# Reviewing antibody mutations against a DUF1289 protein

A tryptophan, the only aromatic residue in the site, sits in a loop beside an arginine-rich helical surface. The target is a DUF1289 domain-containing protein from Candidatus Odyssella sp., possibly one domain of it, and the binder is an antibody Fv. Every structure and binding outcome here is computed, and none is measured.

Target sequence: MSGRVSSPCIDVCQLERASGWCLGCGRTGDEIAAWPRLDDAARDRMTARLPARIDALGLPADPAARREAGERRARKQRMGEA

Starting Fv: VH: EVQLQQSGAELVKAGASVKLSCPASGLTLTRYLSHWVKQRPEQGLEWIGRIVSSNGKTKFDPKFQGKATITADTSSNTAYLQLSSLTSEDTAVYYCARGPWPVLLYWGQGTTLTVSS VL: DIQMTQSSSSFSVSLGDRVTITCKATEDIINNLAWYQQKPGSAPRLLISGASRLETGVPSRFSGSGSGKDYTLSITSLQTEDVATYYCQQGYDELLTFGGGTKLEIK

Computed backbone of the complex, before any changes:
Amino acid sequence: MSGRVSSPCIDVCQLERASGWCLGCGRTGDEIAAWPRLDDAARDRMTARLPARIDALGLPADPAARREAGERRARKQRMGEA
Amino acid sequence: EVQLQQSGAELVKAGASVKLSCPASGLTLTRYLSHWVKQRPEQGLEWIGRIVSSNGKTKFDPKFQGKATITADTSSNTAYLQLSSLTSEDTAVYYCARGPWPVLLYWGQGTTLTVSS
Amino acid sequence: DIQMTQSSSSFSVSLGDRVTITCKATEDIINNLAWYQQKPGSAPRLLISGASRLETGVPSRFSGSGSGKDYTLSITSLQTEDVATYYCQQGYDELLTFGGGTKLEIK
């Protein structure tokens, strides 16, 4: 049984259409896929980059507020893509 | 078919400013990030910066801070690059490109800028 | 800032050869690497993203590999149309940085 790896994921699992950054955590799809195999130093380096992406998306820095705003954005994006 | 049809070649005097345009068809500005890339004659590629068209937020390579401004007009589906205080070092081909971070998926044909003294 | 180094600026190659172009980053970029092909007078063309994902429409003789700081672009059975300059590019540190390019020339 593998233990869960600590991650910046807040369960908003949708990549923003323009940037390819996750609307919850700011990671790209490739970065999400790589996360479980990174060592602690690599995870820390990646995590340090995420706030800038969250800001570029125009999303709140606070995780609780971001979950709400990110979920709204994700829902709107899915509906617009039909 | 996606097309990035960049504005035509420019010949501009040193010290002036220029604004290059990149209208797109087959792809809205809100689909991918808009990027600009510089290539001096017989040199490699240099990333200038990008804009998130939906909110206007930009990021630039530090080398271009204060030199370049990137804007976007979603109503005309056009991204812009403005270069100020031109010198001979600004003589280059400038490409616009679109893509999800960190890739440059679609490219314009390039705009040649020549800065005369 | 992350620097990208392509150790060879040019190669002389023969049709049908297997060619390997290398790219080294100054720090681990966690597969945030793309490869581009540029022919004279034309814009670059994306070949590979995510270090190894071949883009739609790119011939299967192209492949990418590597991890950490060290990445390679391979071309099997080189064709005439593969004469170009190849650039690697990272996007890990919120900046995009290109390698210096590797030009292929057919003998």

Numbering runs sequentially along each chain. Antibody residues are marked VH or VL, and unmarked residues in contacts belong to the target. Each mutant is compared with its parent, the best design so far.

Initially, VH lies along the target loop from Arg17 to Trp21 and reaches Asp55 and Ala56. VL faces the helices, pairing acidic side chains with Arg45, Arg49 and Arg53.

## VH arginine 31 to lysine

VH Arg31, in CDR-H1, packs against Arg17. The predicted binding call for lysine is no change. It only grazes Arg17 and Ala18, while VL Asn32 gains a hydrogen bond to Glu31. The original packing seems dispensable.

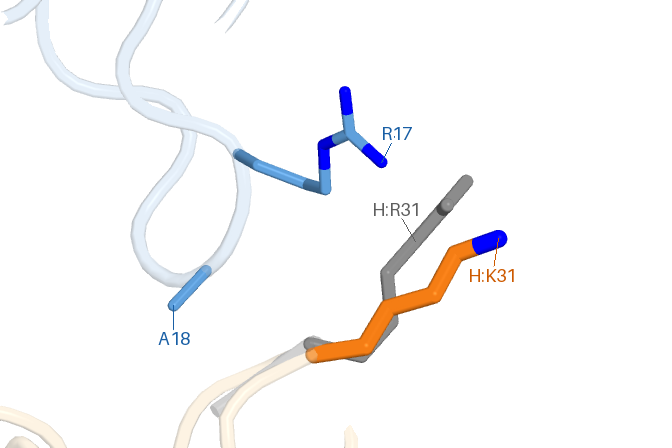
VH arginine 31 to lysine near Arg17 and Ala18, with the old side chain gray, the new one orange and target residues blue. Only one of the repeated predictions is pictured each time, with dashes for its possible hydrogen bonds; the description keeps to bonds found in a majority of the models.

## VH asparagine 55 to leucine

VH Asn55, in CDR-H2, hydrogen-bonds to the Ala56 backbone. Leucine presumably leaves predicted binding on par with the parent. It rests against Leu57, and VH Lys57 stops packing on Asp55. Nonpolar contact may roughly repay the lost bond.

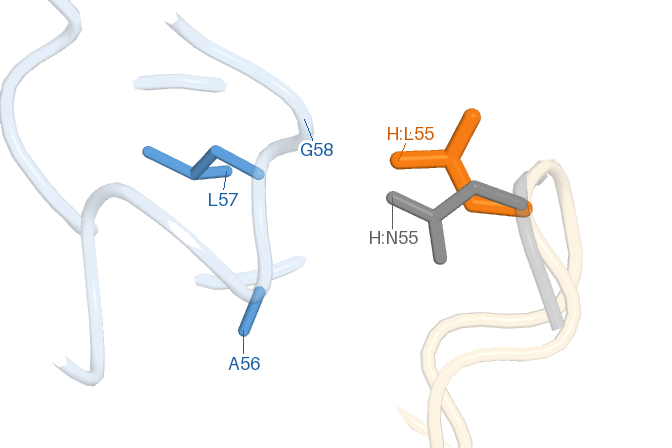
VH asparagine 55 to leucine beside Ala56, Leu57 and Gly58.

## VH arginine 31 to glutamine and VH arginine 50 to serine

VH Arg31 lies against Arg17, while VH Arg50, in CDR-H2, only brushes Trp21 and Ala56. The double mutant performs far worse than the parent in the prediction. The model cannot place it reliably, so its contacts are unreadable. Since position 31 tolerates lysine, suspicion falls on position 50, though neither mutation is isolated.

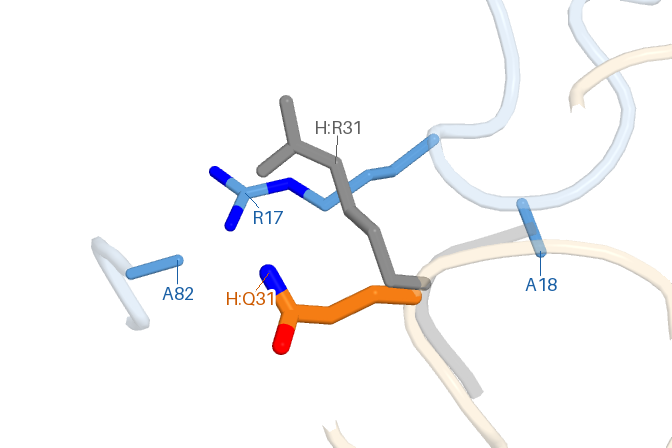
VH arginine 31 to glutamine, with Arg17, Ala18 and Ala82.

## VL tyrosine 92 to isoleucine

VL Tyr92, in CDR-L3, hydrogen-bonds to the Met46 backbone, and both packs against Arg49 and bonds to it through its own backbone. The modelled complex with isoleucine is likely no tighter or looser than the parent's. Isoleucine keeps the Arg49 packing and directs its backbone bond to Arg53, while VL Ile30 reaches Ala42. The tyrosine hydroxyl appears unnecessary.

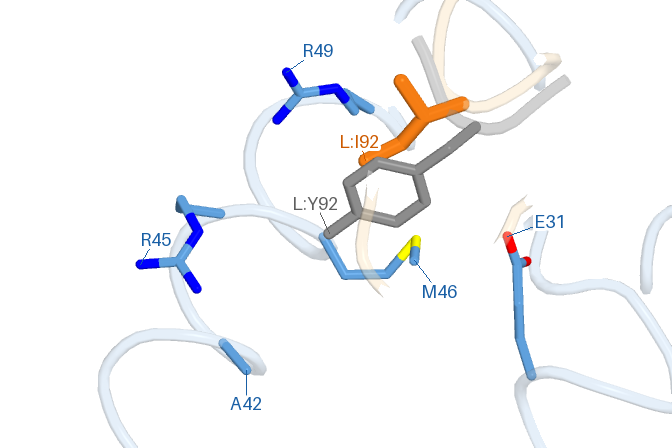
VL tyrosine 92 to isoleucine among Glu31, Ala42, Arg45, Met46 and Arg49.

## VH proline 100 to glutamine and VL aspartate 28 to serine

VH Pro100, in CDR-H3, skims Ala18, Ser19 and Gly20. VL Asp28, in CDR-L1, forms a salt bridge with Arg45. According to the prediction, this mutant binds better and becomes the parent, carrying both mutations forward.

VH Gln100 hydrogen-bonds to the Arg17 backbone and packs along Ser19 and Gly20. VH Arg31 also bonds to the Arg17 backbone, while VL Ser28 gives up the salt bridge. Polar contact with the loop's exposed backbone plausibly helps, but the credit belongs to the pair.

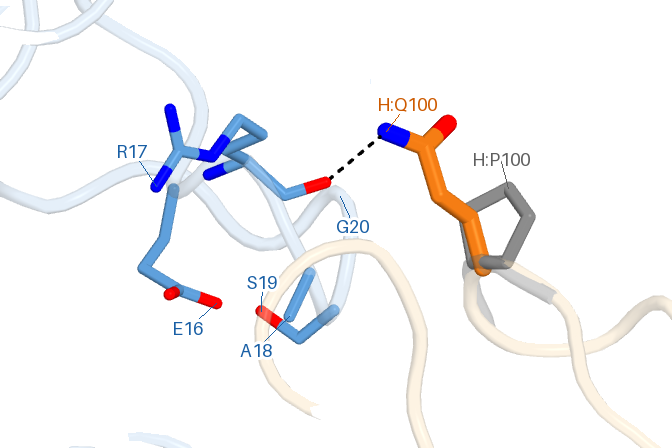
VH proline 100 to glutamine along the target loop from Glu16 to Gly20.

## VH leucine 33 to arginine

VH Leu33, in CDR-H1, packs against Ala18 and Ser19 and shares a backbone hydrogen bond with Ala18. The computed call for arginine is a loss.

It forms a salt bridge with Glu16 and retains the packing, but its backbone bond disappears. VH Trp101 switches its backbone bond from Ser19 to Ala18, and VH Arg31 loses its bond to Arg17, with their positive charges now close. The disturbed loop pairing probably costs more than the salt bridge returns.

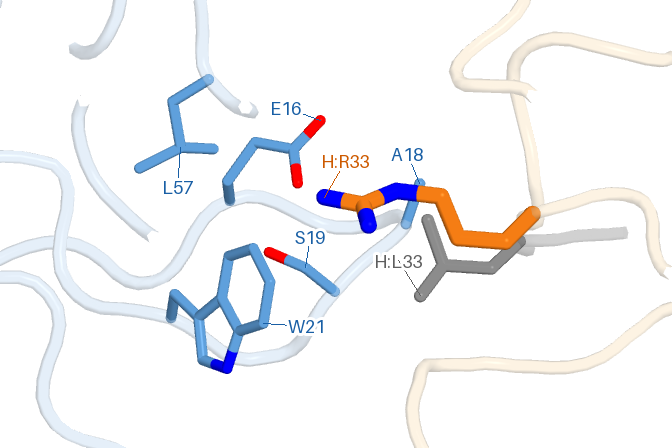
VH leucine 33 to arginine near Glu16, Ala18, Ser19, Trp21 and Leu57.

## VH arginine 31 to glutamate and VL glycine 91 to aspartate

VH Arg31 packs on Arg17 and bonds to its backbone, while VL Gly91, in CDR-L3, hardly reaches Arg53. Together the mutations presumably leave predicted binding level with the parent.

The pose shifts. VH Glu31 finds no steady partner, and VL Asp91 stays marginal. VH Leu33 leaves the loop, while VH Trp101 gains packing on Arg53 and Ala56, perhaps in compensation. Neither acid pairs with a target arginine.

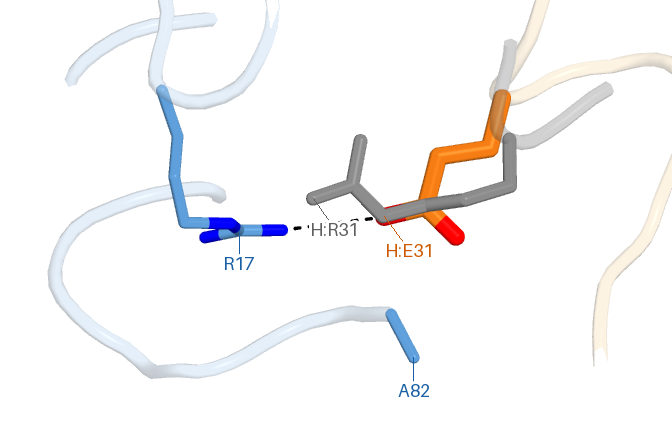
VH arginine 31 to glutamate near Arg17 and Ala82, with the old binder overlaid on the new pose.

## VH tyrosine 32 to isoleucine

VH Tyr32, in CDR-H1, makes glancing contact with Ala18. The isoleucine form is predicted to perform on a par with the parent. It has no steady contact, and the pose shifts: VH Arg31 trades Arg17 for Glu16 and Leu57, and VH Leu33 loses its Ala18 backbone bond while gaining Ala56 packing. These exchanges apparently balance.

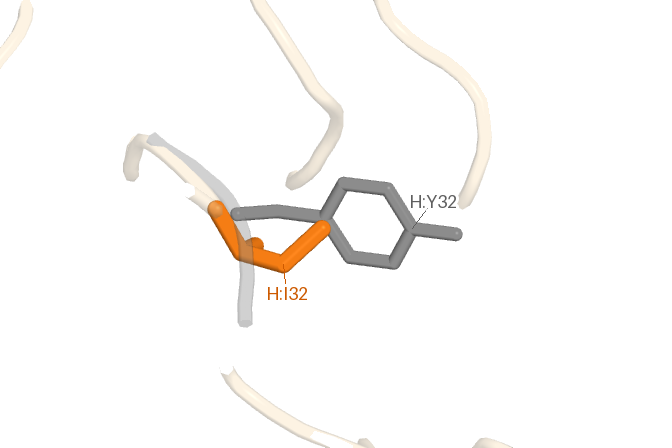
VH tyrosine 32 to isoleucine, with the old binder overlaid on the new pose and no target residue close enough to draw.

## VL tyrosine 92 to phenylalanine

In this parent, VL Tyr92 packs against Met46 and Arg49 and hydrogen-bonds to the Met46 backbone. With phenylalanine, the modelled complex is likely far tighter, and this mutant becomes the parent.

The ring lies against Arg45, Met46 and Arg49, and its backbone bonds to Arg53. The backbones of VL Ser28 and VL Asp93 gain bonds to Arg45 and Arg49, respectively. Salt bridges from VH Lys57 to Asp55 and VL Glu27 to Arg49 are lost.

Removing the hydroxyl may let the ring settle against methionine and the arginines' nonpolar stems. Isoleucine also lacks a hydroxyl but brought no predicted gain in the earlier parent, suggesting that the broad aromatic face matters too.

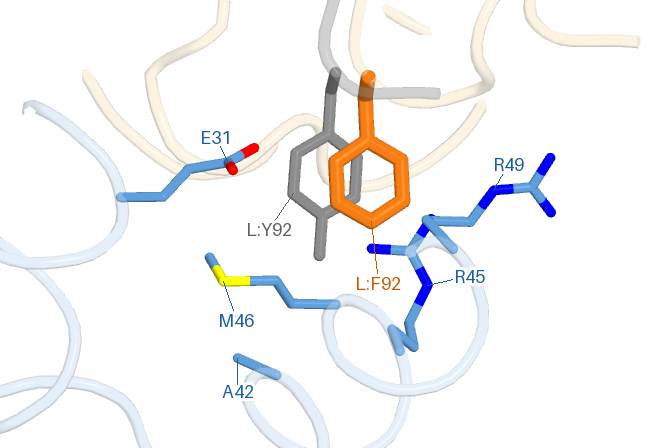
VL tyrosine 92 to phenylalanine among Glu31, Ala42, Arg45, Met46 and Arg49.

## VH arginine 50 to glutamine

VH Arg50 has only light contact with Trp21 and Ala56. According to the prediction, the glutamine mutant binds far worse than the parent. It still grazes Trp21, but VH Arg31 loses its Arg17 bond and VH Lys57 its Asp55 packing.

The direct contacts do not explain so large a drop. Together with the serine double mutant, it suggests that this arginine supports the antibody's binding surface.

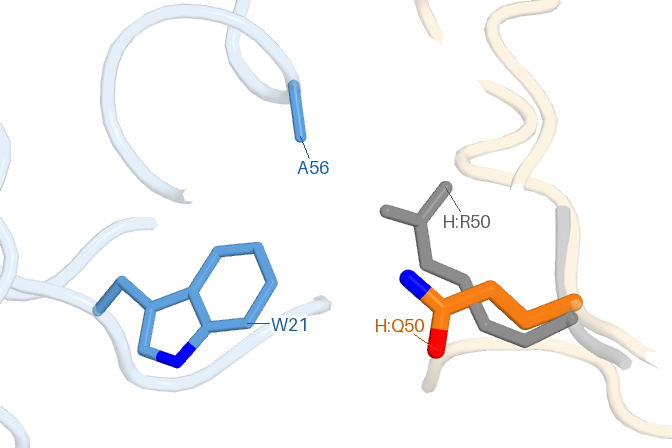
VH arginine 50 to glutamine beside Trp21 and Ala56.

## VL asparagine 32 to arginine and VL glutamate 94 to glutamine

VL Asn32, in CDR-L1, hydrogen-bonds to Glu31. VL Glu94, in CDR-L3, forms salt bridges with Arg49 and Arg53 and packs against them and Ala52. The predicted call for the pair is a large loss.

VL Arg32 gains a salt bridge with Glu31, but VL Gln94 merely packs on Trp21 and Ala52, and VL Phe92 loses its bond to Arg53. Removing the acid between the target arginines is a plausible cause, although the added arginine may contribute.

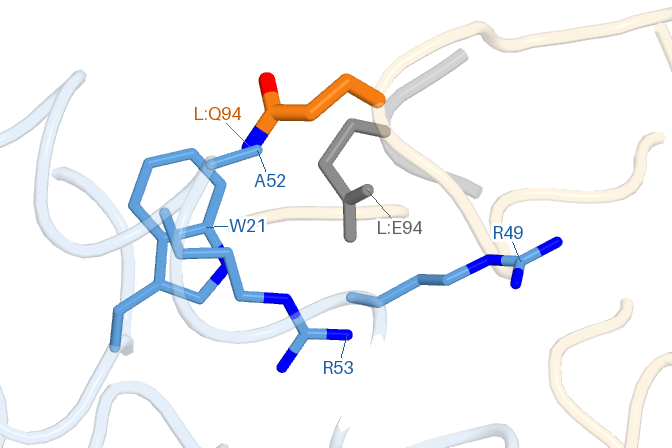
VL glutamate 94 to glutamine near Trp21, Arg49, Ala52 and Arg53.

## VL glutamate 94 to tryptophan

VL Glu94 bridges Arg49 and Arg53 in the parent. Tryptophan presumably makes the binder inferior in predicted affinity. It finds no steady contact, and the backbone bonds from VL Phe92 and VL Asp93 disappear, although VL Asp93 gains a salt bridge with Arg49. As with glutamine, a neutral residue seems unable to organize this basic patch.

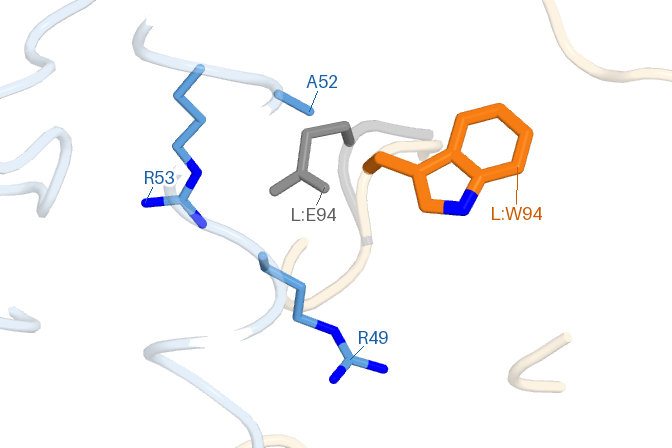
VL glutamate 94 to tryptophan beside Arg49, Ala52 and Arg53.

## VH leucine 105 to alanine and VL leucine 95 to proline

Neither VH Leu105, in CDR-H3, nor VL Leu95, in CDR-L3, steadily touches the target. The double mutant performs far worse than the parent in the model.

The replacements also lack steady contacts, yet VH Arg31 and VH Leu33 lose their bonds to the target loop. A smaller side chain or proline's constrained backbone could reshape the CDRs, but their effects cannot be separated.

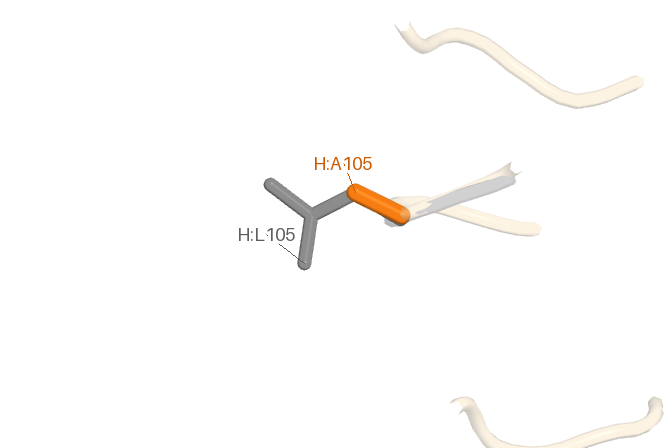
VH leucine 105 to alanine, with the old binder overlaid on the new pose and no target residue close enough to draw.

## VH arginine 31 to aspartate and VH glutamine 100 to serine

Both original residues hydrogen-bond to the Arg17 backbone, and VH Gln100 also packs along Ser19 and Gly20. The mutant's modelled complex is likely about as tight as the parent's. VH Asp31 forms a salt bridge with Arg17, and VH Ser100 bonds to the Ala18 backbone. The loop appears to accept alternative polar partners.

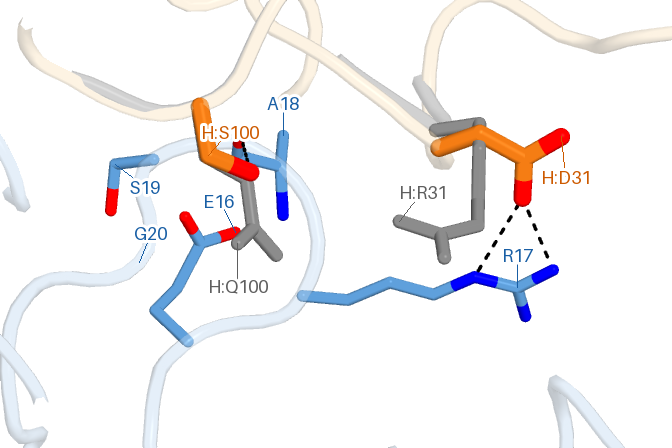
VH glutamine 100 to serine and VH arginine 31 to aspartate along the target loop from Glu16 to Gly20.

## VH leucine 33 to valine and VL aspartate 93 to glutamate

VH Leu33 bonds to the Ala18 backbone and packs on Ala18 and Ser19. VL Asp93, in CDR-L3, bonds to Arg49 through its backbone. According to the prediction, the mutant binds far worse than the parent.

VH Val33 keeps the backbone bond but loses Ala18 packing, and VL Glu93 trades its backbone bond for packing and a salt bridge with Arg49. Neighbors lose contacts with Arg17, Gly20 and Ala42. Both mutations may disturb a close fit, and neither can be singled out.

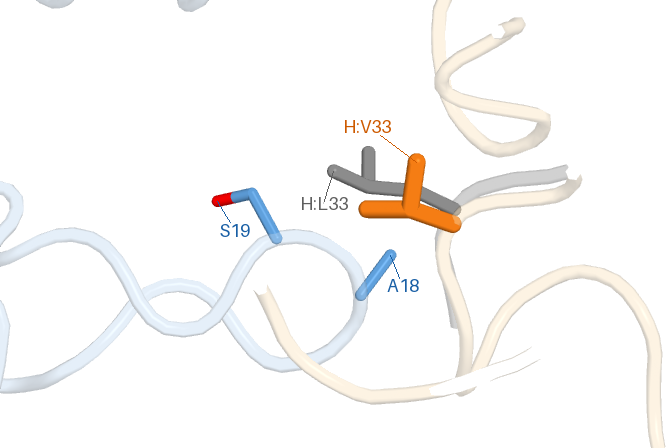
VH leucine 33 to valine beside Ala18 and Ser19.

## What the predictions favor

The best design carries VH proline 100 to glutamine, VL aspartate 28 to serine and VL tyrosine 92 to phenylalanine. Its predicted binding is far better than the start's, with a confidently modelled interface.

Final Fv: VH: EVQLQQSGAELVKAGASVKLSCPASGLTLTRYLSHWVKQRPEQGLEWIGRIVSSNGKTKFDPKFQGKATITADTSSNTAYLQLSSLTSEDTAVYYCARGQWPVLLYWGQGTTLTVSS VL: DIQMTQSSSSFSVSLGDRVTITCKATESIINNLAWYQQKPGSAPRLLISGASRLETGVPSRFSGSGSGKDYTLSITSLQTEDVATYYCQQGFDELLTFGGGTKLEIK

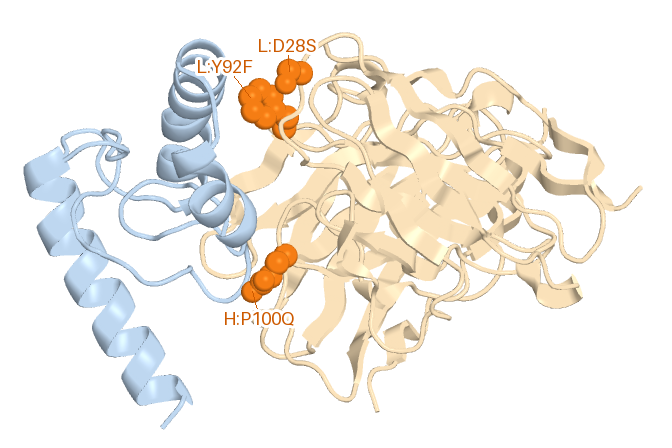
The final complex, with the target pale blue, the binder pale orange and side chains that differ from the start as orange spheres.

On the helical surface, the predictions favor a nonpolar aromatic at VL 92 against Arg45, Met46 and Arg49, and glutamate at VL 94 between Arg49 and Arg53. VL Ile30 adds nonpolar packing on Leu38, Ala42 and Met46.

Along the target loop, they favor leucine at VH 33 and a polar residue at VH 100 that can bond to the backbone. VH Trp101 packs against Trp21, though no mutant tests it. VH positions 31, 32 and 55 look more permissive.

The predictions argue against replacing VH Arg50, neutralizing VL Glu94, or changing VH Leu105 and VL Leu95 together. They also discourage trading backbone hydrogen bonds and close packing for a new salt bridge.